The target is a carotenoid oxygenase family protein from Synechococcales, possibly a single domain of it. The site consists of β-strands and adjoining loops, where hydrophobic side chains lie among charged ones.

Target sequence: GERCCEFATVHPRRQGRRHRCVWMAVAQRETGNGPLQAIEKLDMDTGRRWTWSAAPRGFVSEPVLVPHPHNAAEDAGWILSLVWNGARRASDVVILRAGDLQLQAVLRLPLAVPHGLHGSWSRRDITPPAP

The binder is a 125-residue nanobody, which starts as: EVQLVESGGGLVQPGGSLRLSCAASGFTISDDVMAWFRQAPGKEREGVSGIFIYYGSTYYADSVKGRFTISSDNAKNTVYLQMNSLRPEDTAVYYCARPSGLLWIAGIEGYYGYWGKGTLVTVSS

Here is the predicted structure of the unmutated complex.
């Protein structure tokens, strides 16, 4: 079966061109519909997948790719997603390494941020999370 | 008062295993981020692993990924680090840590304001 997914994102230099890597918000279950609780990376050449899950109690928004400023590889950089946190009635921003979706940082916002309807990213410089 | 108390360190041969524990008091870990750092003799303290407990989401330094597993037991207010396939380079004082603000960054000690006293792990043949 196929996993429900939304909000596919590719490297900005690959929009409208051939791309290898795609990141998307997906339902936790491998088949059927469900709330979007995970981020998935797909390598379209090999079919390999990586997944980061906020389940069972987190709900993800569209992933945003921030390219690495010094590494041009298609999957070098970070993936950002807003995650609803019901216990705090507020959102978190999670930051994942784009290549393997390992969690790198979390910013716990003091308020809820509505999830976006679609994603985009800027070509301006992006400062990495401060040490 | 927030306190973090590590235990489970000791002397072990290469290839062996240890489980470290971090008992937390003064706060509830269930919605928090908890992390393990280590400091080898003569080196700077480095991040080892972390967990955002609400999501069960984990971080591992590349040097320990596949060998170490972080976990939590919310009922005991305790975080664990299961260390398998230990190597001499894993010898260090291991510290449990908690962030002091809204931002957690894996492996960056400046974002952690609450620390235990550490537990020594020695891997030697």
């Amino acid at each position: 079966g196929e996993r429900c997914c939304e909000f596919a994102t590719v490297h900005p230099r690959r929009q409208g061109r051939r791309h290898r890597c795609v990141w998307m918000a997906v339902a936790q279950r491998e088949t059927g519909n469900g709330p979007l609780q995970a981020i998935e990376k797909l390598d379209m050449d090999t079919g390999r997948r990586w997944t980061w899950s906020a389940a069972p109690r987190g709900f993800v928004s569209e992933p945003v790719l921030v390219p690495h400023p010094h590494n041009a590889a298609e999957d070098a950089g970070w993936i950002l997603s807003l995650v609803w946190n019901g216990a705090r009635r507020a959102s978190d921003v999670v930051i994942l390494r784009a290549g393997d979706l390992q969690l790198q940082a979390v910013l716990r916002l003091p308020l809820a941020v509505p999830h976006g309807l679609h994603g985009s990213w800027s070509r301006r410089d992006i400062t990495p999370p401060a040490p | 008062e927030v306190q973090l108390v590590e235990s489970g360190g000791g002397l072990v041969q290469p290839g062996g295993s240890l489980r470290l524990s971090c008992a937390a008091s003064g706060f509830t870990i269930s919605d928090d981020v908890m992390a393990w750092f280590r400091q080898a003799p003569g080196k700077e303290r480095e991040g080892v692993s972390g967990i955002f407990i609400y999501y069960g989401s984990t971080y591992y330094a590349d040097s320990v990924k596949g060998r170490f597993t972080i976990s939590s037991d919310n009922a005991k207010n305790t975080v664990y680090l299961q260390m398998n396939s230990l190597r001499p380079e894993d010898t260090a004082v291991y510290y449990c840590a908690r962030p002091s603000g809204l931002l957690w960054i894996a492996g960056i000690e400046g974002y952690y304001g609450y620390w235990g006293k550490g537990t020594l792990v020695t891997v030697s043949s």

All structures and binding effects described here come from computation, and none has been measured. Numbering runs sequentially along each chain and follows no antibody scheme. Residues belong to the binder unless marked as the target's.

Initially, the binder's CDR2 loop sets Phe52, Tyr54 and Tyr55 against the site, while CDR3 forms backbone hydrogen bonds with target Gln104, Val106 and Arg108. Each mutant is made from, and compared with, the best design so far, called the template.

## Mutant 1

If p.Tyr54Lys, p.Tyr55Gly and p.Leu103Met were made, would binding suffer?

Result: Yes, predicted binding suffers greatly, and the template stays. In the template, Tyr54 rests against target Arg57, Asn85 and Ala87, Tyr55 hydrogen-bonds to target Asp92, and Leu103 touches target Leu107. The mutant cannot be placed reliably, so its contacts are unknown. Removing both rings may leave CDR2 too little surface to engage.

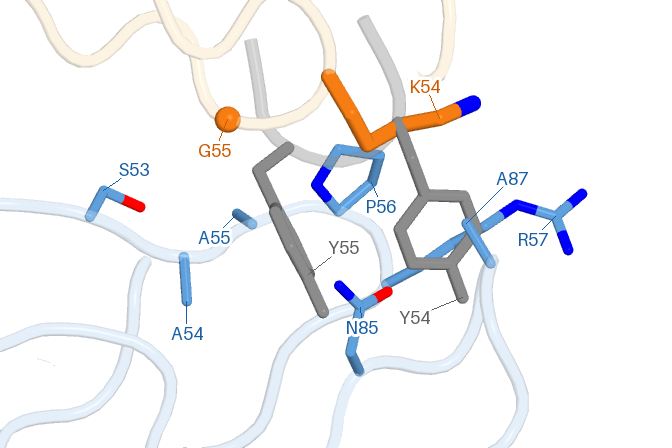
Mutations p.Tyr54Lys and p.Tyr55Gly, with old side chains gray, new ones orange, and target residues, including Ala54, Arg57 and Asn85, blue. Throughout, dashed lines are the polar contacts of just the one model drawn; only those that persist from model to model count as bonds in the text.

## Mutant 2

Will the target be bound less tightly after p.Gly56Asp and p.Ala106Val?

Result: No, it is predicted to be bound more tightly, and this becomes the template. Position 56 in CDR2 has no steady contact before or after. In CDR3, Val106 only grazes target Gln104, where alanine packed and made a backbone hydrogen bond. Meanwhile Tyr55 gains target Val94, and Trp104 trades target Leu103 and Ala105 for Arg108. The benefit may be indirect, since the mutated residues' own contacts do not explain it.

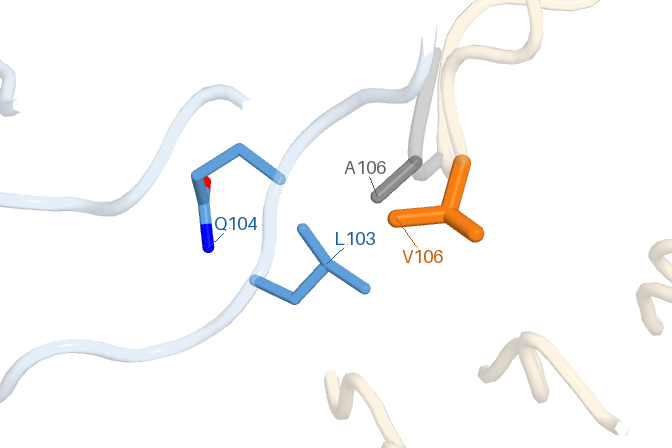
Mutation p.Ala106Val beside target Leu103 and Gln104.

## Mutant 3

What impact do p.Tyr54Met and p.Tyr55Ile have on binding strength?

Result: Computed binding strength decreases sharply, and both mutations are dropped. No dependable pose emerges. Both new side chains are hydrophobic, but neither can reproduce the tyrosines' hydrogen bonds to the target's backbone and Asp92, which suggests that greasiness alone is insufficient here.

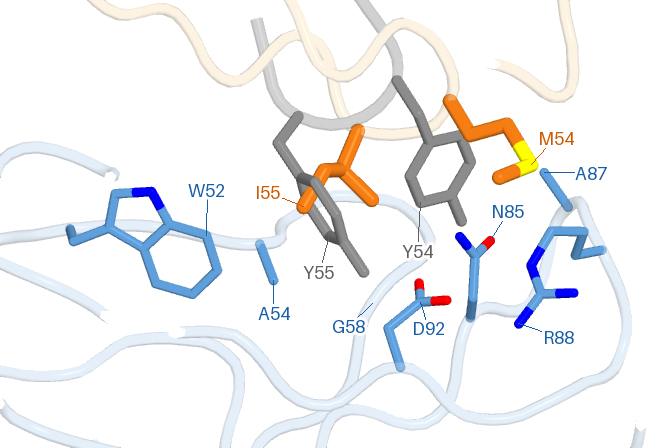
Mutations p.Tyr54Met and p.Tyr55Ile near target Trp52, Asn85 and Asp92.

## Mutant 4

If p.Phe52Trp, p.Gly107Pro and p.Gly110Lys were made, would binding suffer?

Result: Yes, modelled binding suffers severely, so the template is kept. Phe52 lies against target Leu103, Ala105 and Val106, whereas the two CDR3 glycines have no lasting target contact. The mutant's position on the target is uncertain, and this comparison alone cannot separate the larger ring from the loop changes.

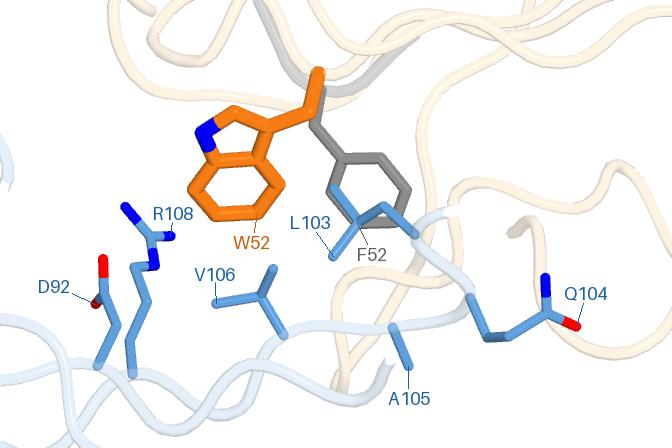
Mutation p.Phe52Trp among target Asp92, Leu103 and Val106.

## Mutant 5

Will the target be bound less tightly after p.Tyr54Arg and p.Thr58Val?

Result: No, about equally tightly in the prediction, and the template stands. Arg54 exchanges tyrosine's packing and hydrogen bonds for a salt bridge to target Asp92, while position 58 remains marginal. Asp31 and Asp32 gain salt bridges to target Arg88 and Arg108, but Phe52, Tyr55 and Trp104 each lose some packing. Gains and losses may roughly cancel.

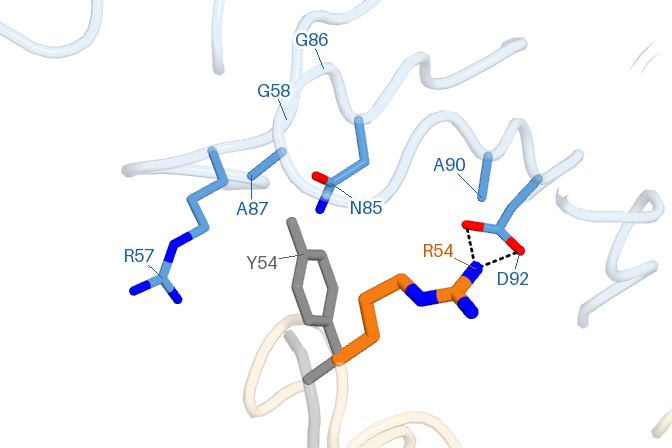
Mutation p.Tyr54Arg with target Arg57, Asn85 and Asp92.

## Mutant 6

How do p.Tyr54Ile, p.Leu102Asp and p.Ile108Gln affect binding strength?

Result: Predicted binding strength is essentially unaffected, and none is adopted. Ile54 keeps only the contact with target Ala87. Asp102 retains the backbone hydrogen bond to target Arg108 and now also leans on that residue, while position 108 of the binder stays without a steady partner. Tyr54 appears replaceable, although the other mutations could mask a cost.

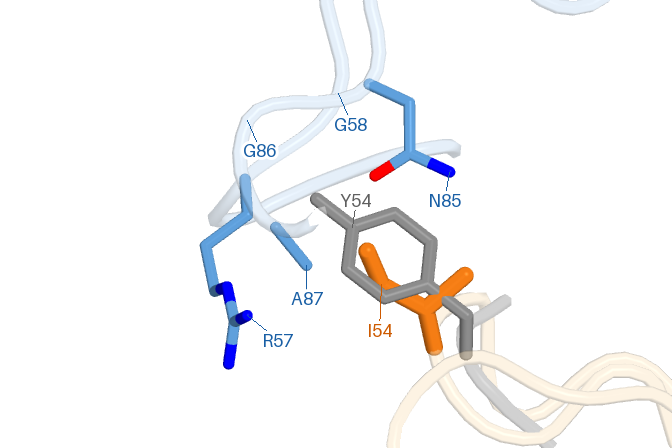
Mutation p.Tyr54Ile near target Arg57, Asn85 and Ala87.

## Mutant 7

Would binding suffer if p.Phe52Glu, p.Leu102Met and p.Trp104Asp were made?

Result: Yes, binding is expected to suffer heavily, and the template remains. Glu52 and Asp104 both form salt bridges with target Arg108, Met102 adds packing on target Leu107 and Arg108, and the backbone bonds at 102 and 104 survive. However, both aromatic rings that covered target Val106 are gone. Carboxylates are costly to strip of water and probably replace that cover poorly.

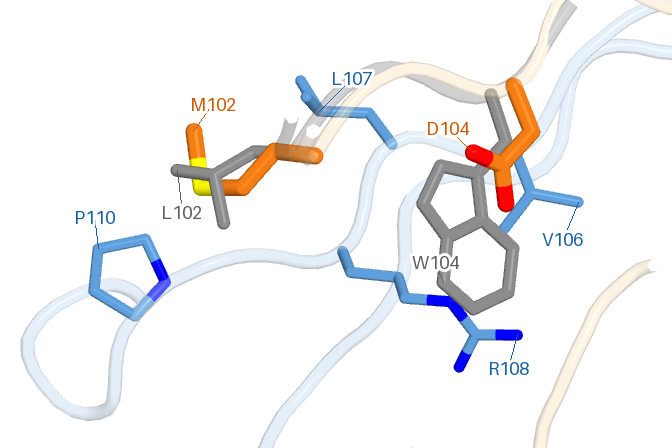
Mutations p.Trp104Asp and p.Leu102Met along target Val106, Leu107 and Arg108.

## Mutant 8

Will the target be held less tightly after p.Phe52Trp and p.Tyr55Glu?

Result: Yes, far less tightly according to the model, and the pair is discarded. Trp52 keeps target Leu103 and Val106 and extends to Asp92 and Val94. Glu55, though, gives up tyrosine's broad packing and puts a negative charge beside target Asp92, formerly a hydrogen-bond partner. That repulsion is a plausible cause.

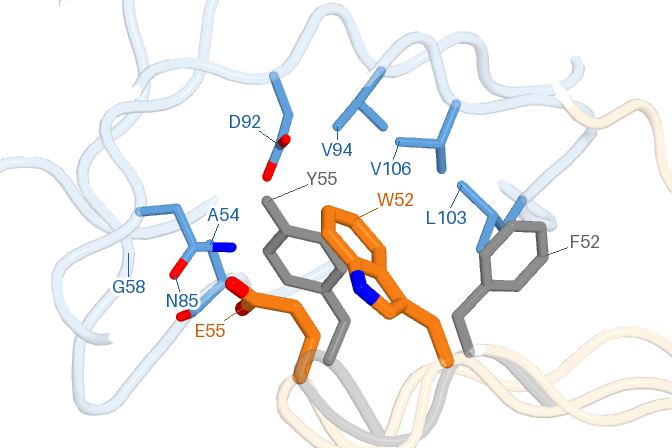
Mutations p.Tyr55Glu and p.Phe52Trp around target Asp92, Val94 and Leu103.

## Mutant 9

What is the impact of p.Phe52Tyr, p.Tyr55Asn and p.Tyr59Thr on binding strength?

Result: Computed binding strength decreases, leaving the template in place. Each new CDR2 residue hydrogen-bonds to the target: Tyr52 to Asp92, Asn55 to the Ser53 backbone, and Thr59 to Gln102 and the Leu103 backbone. Yet the short Asn55 no longer reaches target Val83, Val94 or Leu103. The polar gains may not repay the lost packing.

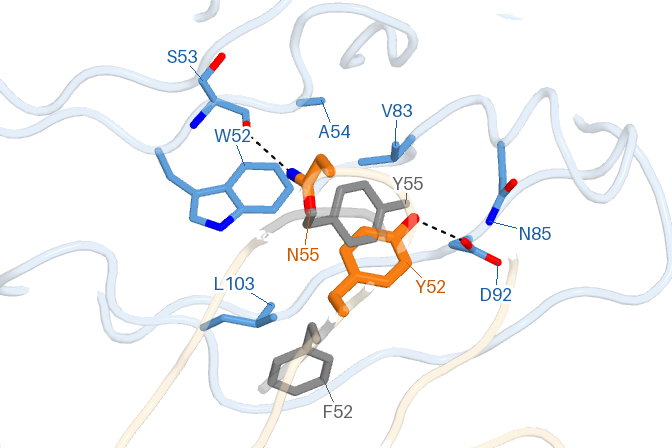
Mutations p.Tyr55Asn and p.Phe52Tyr with target Trp52, Ser53 and Asp92.

## Mutant 10

If p.Tyr59Val, p.Leu102Phe and p.Leu103Tyr were made, would binding suffer?

Result: Yes, predicted binding suffers, and the template is unchanged. Val59 sits more closely against target Gln102 than tyrosine did, Phe102 preserves the backbone bond to target Arg108, and Tyr103 touches target Pro129 as well as Leu107. These contacts do not account for the decline.

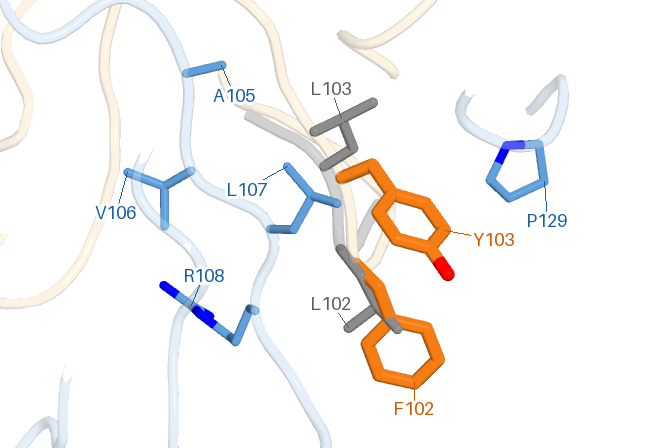
Mutations p.Leu102Phe and p.Leu103Tyr near target Leu107, Arg108 and Pro129.

## Mutant 11

Will the target be bound less tightly after p.Phe52Arg, p.Tyr54Ala and p.Tyr55Arg?

Result: Yes, much less tightly by prediction, and nothing carries forward. The model finds no trustworthy arrangement for the complex. Three CDR2 rings disappear together, and the two arginines may be poorly suited to the hydrophobic surface around target Val94, Leu103 and Val106 that Phe52 and Tyr55 cover in the template.

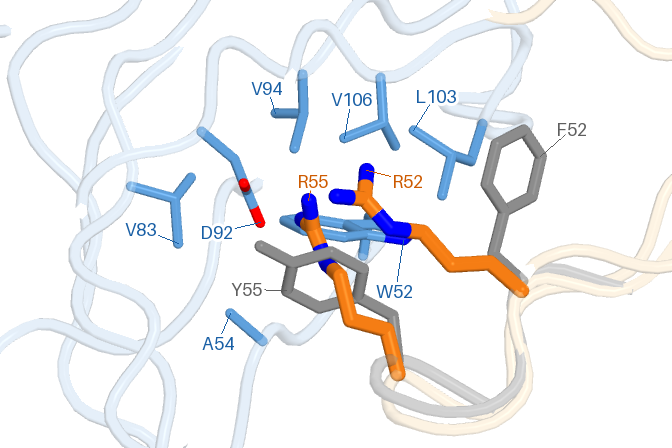
Mutations p.Tyr55Arg and p.Phe52Arg, overlaid on the template's pose, with target Trp52, Asp92 and Val106.

## Mutant 12

What do p.Val33Leu, p.Tyr54Pro and p.Leu102Glu do to binding strength?

Result: Modelled binding strength increases, and all three enter the template. Glu102 keeps the backbone bond to target Arg108 and adds packing and a salt bridge, which leucine cannot form. Leu33 in CDR1 now brushes target Leu103. Pro54 gives up tyrosine's contacts and only skims target Asn85, against which Tyr55 now packs. The new charge pair is a likely contributor, though it is not tested alone.

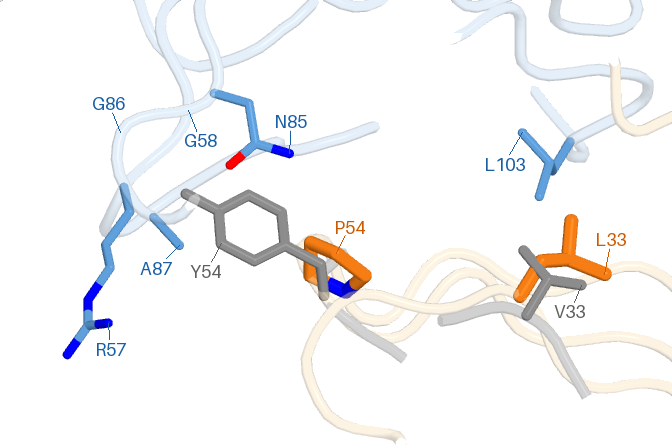
Mutations p.Tyr54Pro and p.Val33Leu with target Asn85, Ala87 and Leu103.

## Mutant 13

Would binding suffer if p.Gly107Pro and p.Gly110Lys were made?

Result: Yes, computed binding suffers greatly, and the glycines stay. Neither position contacts the target steadily before or after, but the binder shifts, and CDR2 loses packing on target Trp52, Asp92 and Val94. Glycine permits backbone shapes that other residues, especially proline, resist, so CDR3 may need one or both. This pair could also explain mutant 4.

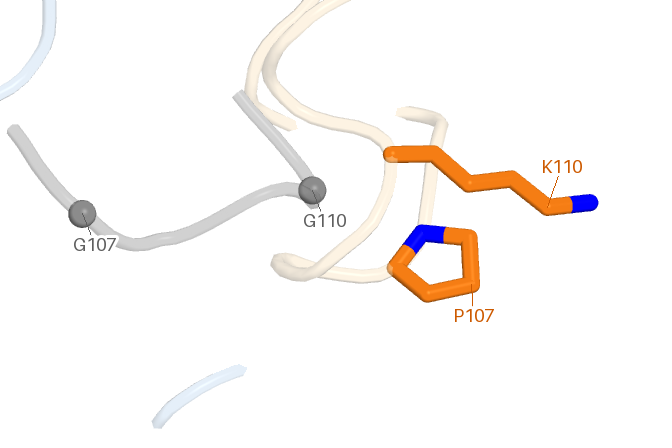
Mutations p.Gly107Pro and p.Gly110Lys, with the template overlaid on the mutant's pose and no target residue near enough to draw.

## Mutant 14

Will the target be held less tightly after p.Phe52Ile, p.Leu103Ser and p.Ile105Gln?

Result: Yes, predicted binding is far weaker, and the template is retained. Ile52 keeps target Val106 and swaps Asp92 for Leu103, Ser103 still meets target Leu107, and Gln105 settles against target Ala105. Elsewhere, Tyr55 loses target Val94, and Thr58 loses its backbone bond to target Leu103. A loosened CDR2 and a less hydrophobic CDR3 may both contribute.

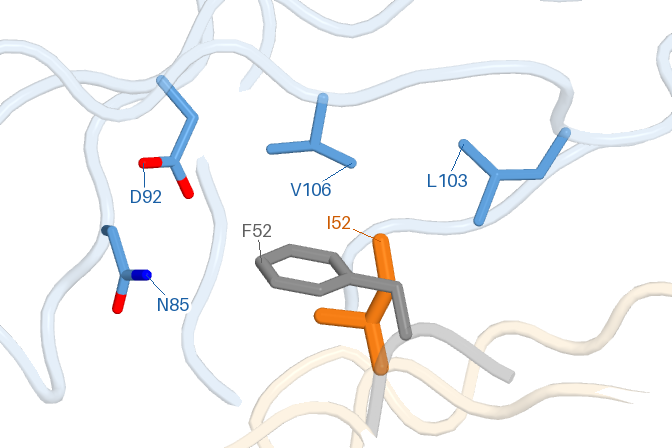
Mutation p.Phe52Ile beside target Asp92, Leu103 and Val106.

## Mutant 15

What impact do p.Phe52Trp, p.Tyr55Lys and p.Ile108Asp have on binding strength?

Result: Predicted binding strength increases, making this the template. Where Phe52 touched target Asp92 and Val106, tryptophan also covers target Trp52, Val94 and Leu103. Lys55 keeps only tyrosine's packing on target Trp52 and Ala54, and Asp108, like isoleucine, has no steady contact. Asp31 gains contacts with target Asn85, Ala87 and Arg88. The larger ring may take over some of Tyr55's role, while lysine avoids the repulsion suspected in mutant 8, but other differences prevent a clean comparison.

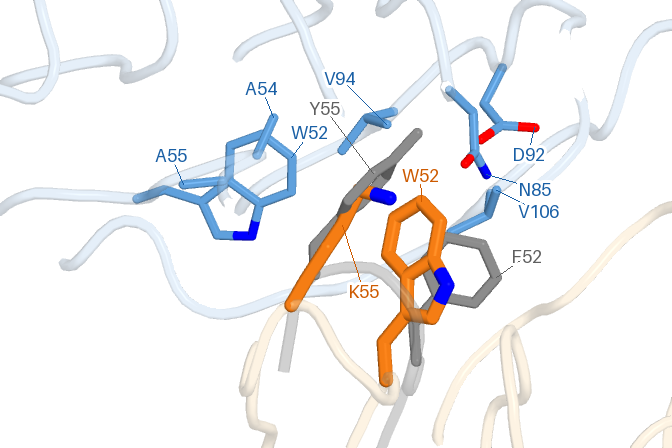
Mutations p.Tyr55Lys and p.Phe52Trp among target Trp52, Ala54, Asp92 and Val94.

## What the target wants

Mutant 15 is the best design overall, with predicted binding far stronger than at the start. It carries p.Val33Leu, p.Phe52Trp, p.Tyr54Pro, p.Tyr55Lys, p.Gly56Asp, p.Leu102Glu, p.Ala106Val and p.Ile108Asp.

Final sequence: EVQLVESGGGLVQPGGSLRLSCAASGFTISDDLMAWFRQAPGKEREGVSGIWIPKDSTYYADSVKGRFTISSDNAKNTVYLQMNSLRPEDTAVYYCARPSGELWIVGDEGYYGYWGKGTLVTVSS

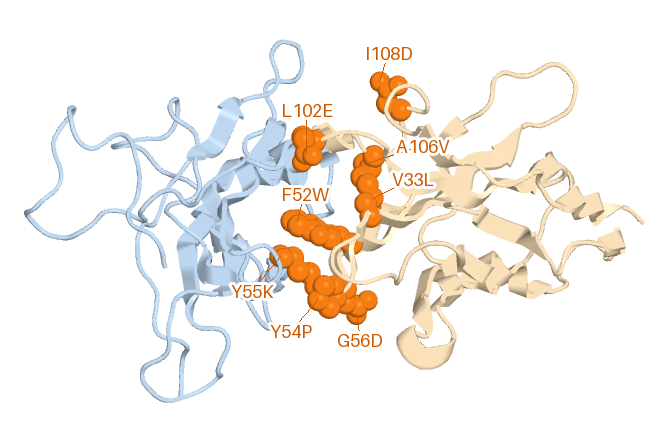
The whole final complex, with the target pale blue, the binder pale orange, and side chains that differ from the start as orange spheres.

The predictions favor an aromatic residue at binder position 52, over the hydrophobic patch of target Val94, Leu103 and Val106. Phe52 with Tyr55 works, and the best design pairs Trp52 with Lys55. Position 54 is more permissive, accepting arginine, isoleucine or proline in the combinations tried.

In CDR3, they favor backbone pairing along target Gln104 to Arg108, supported by hydrophobic Leu103, Trp104 and Val106. Acidic residues fit where they meet target arginines without displacing a ring, as Glu102 does with Arg108, Asp31 with Arg88 and Arg108, and framework Asp62 with Arg97.

The predictions disfavor a negative charge at 55 beside target Asp92, trading the rings at 52 and 104 for charges, and replacing Gly107 and Gly110 together with proline and lysine. Because every mutant combines mutations, these preferences are firmer for the combinations than for any single residue.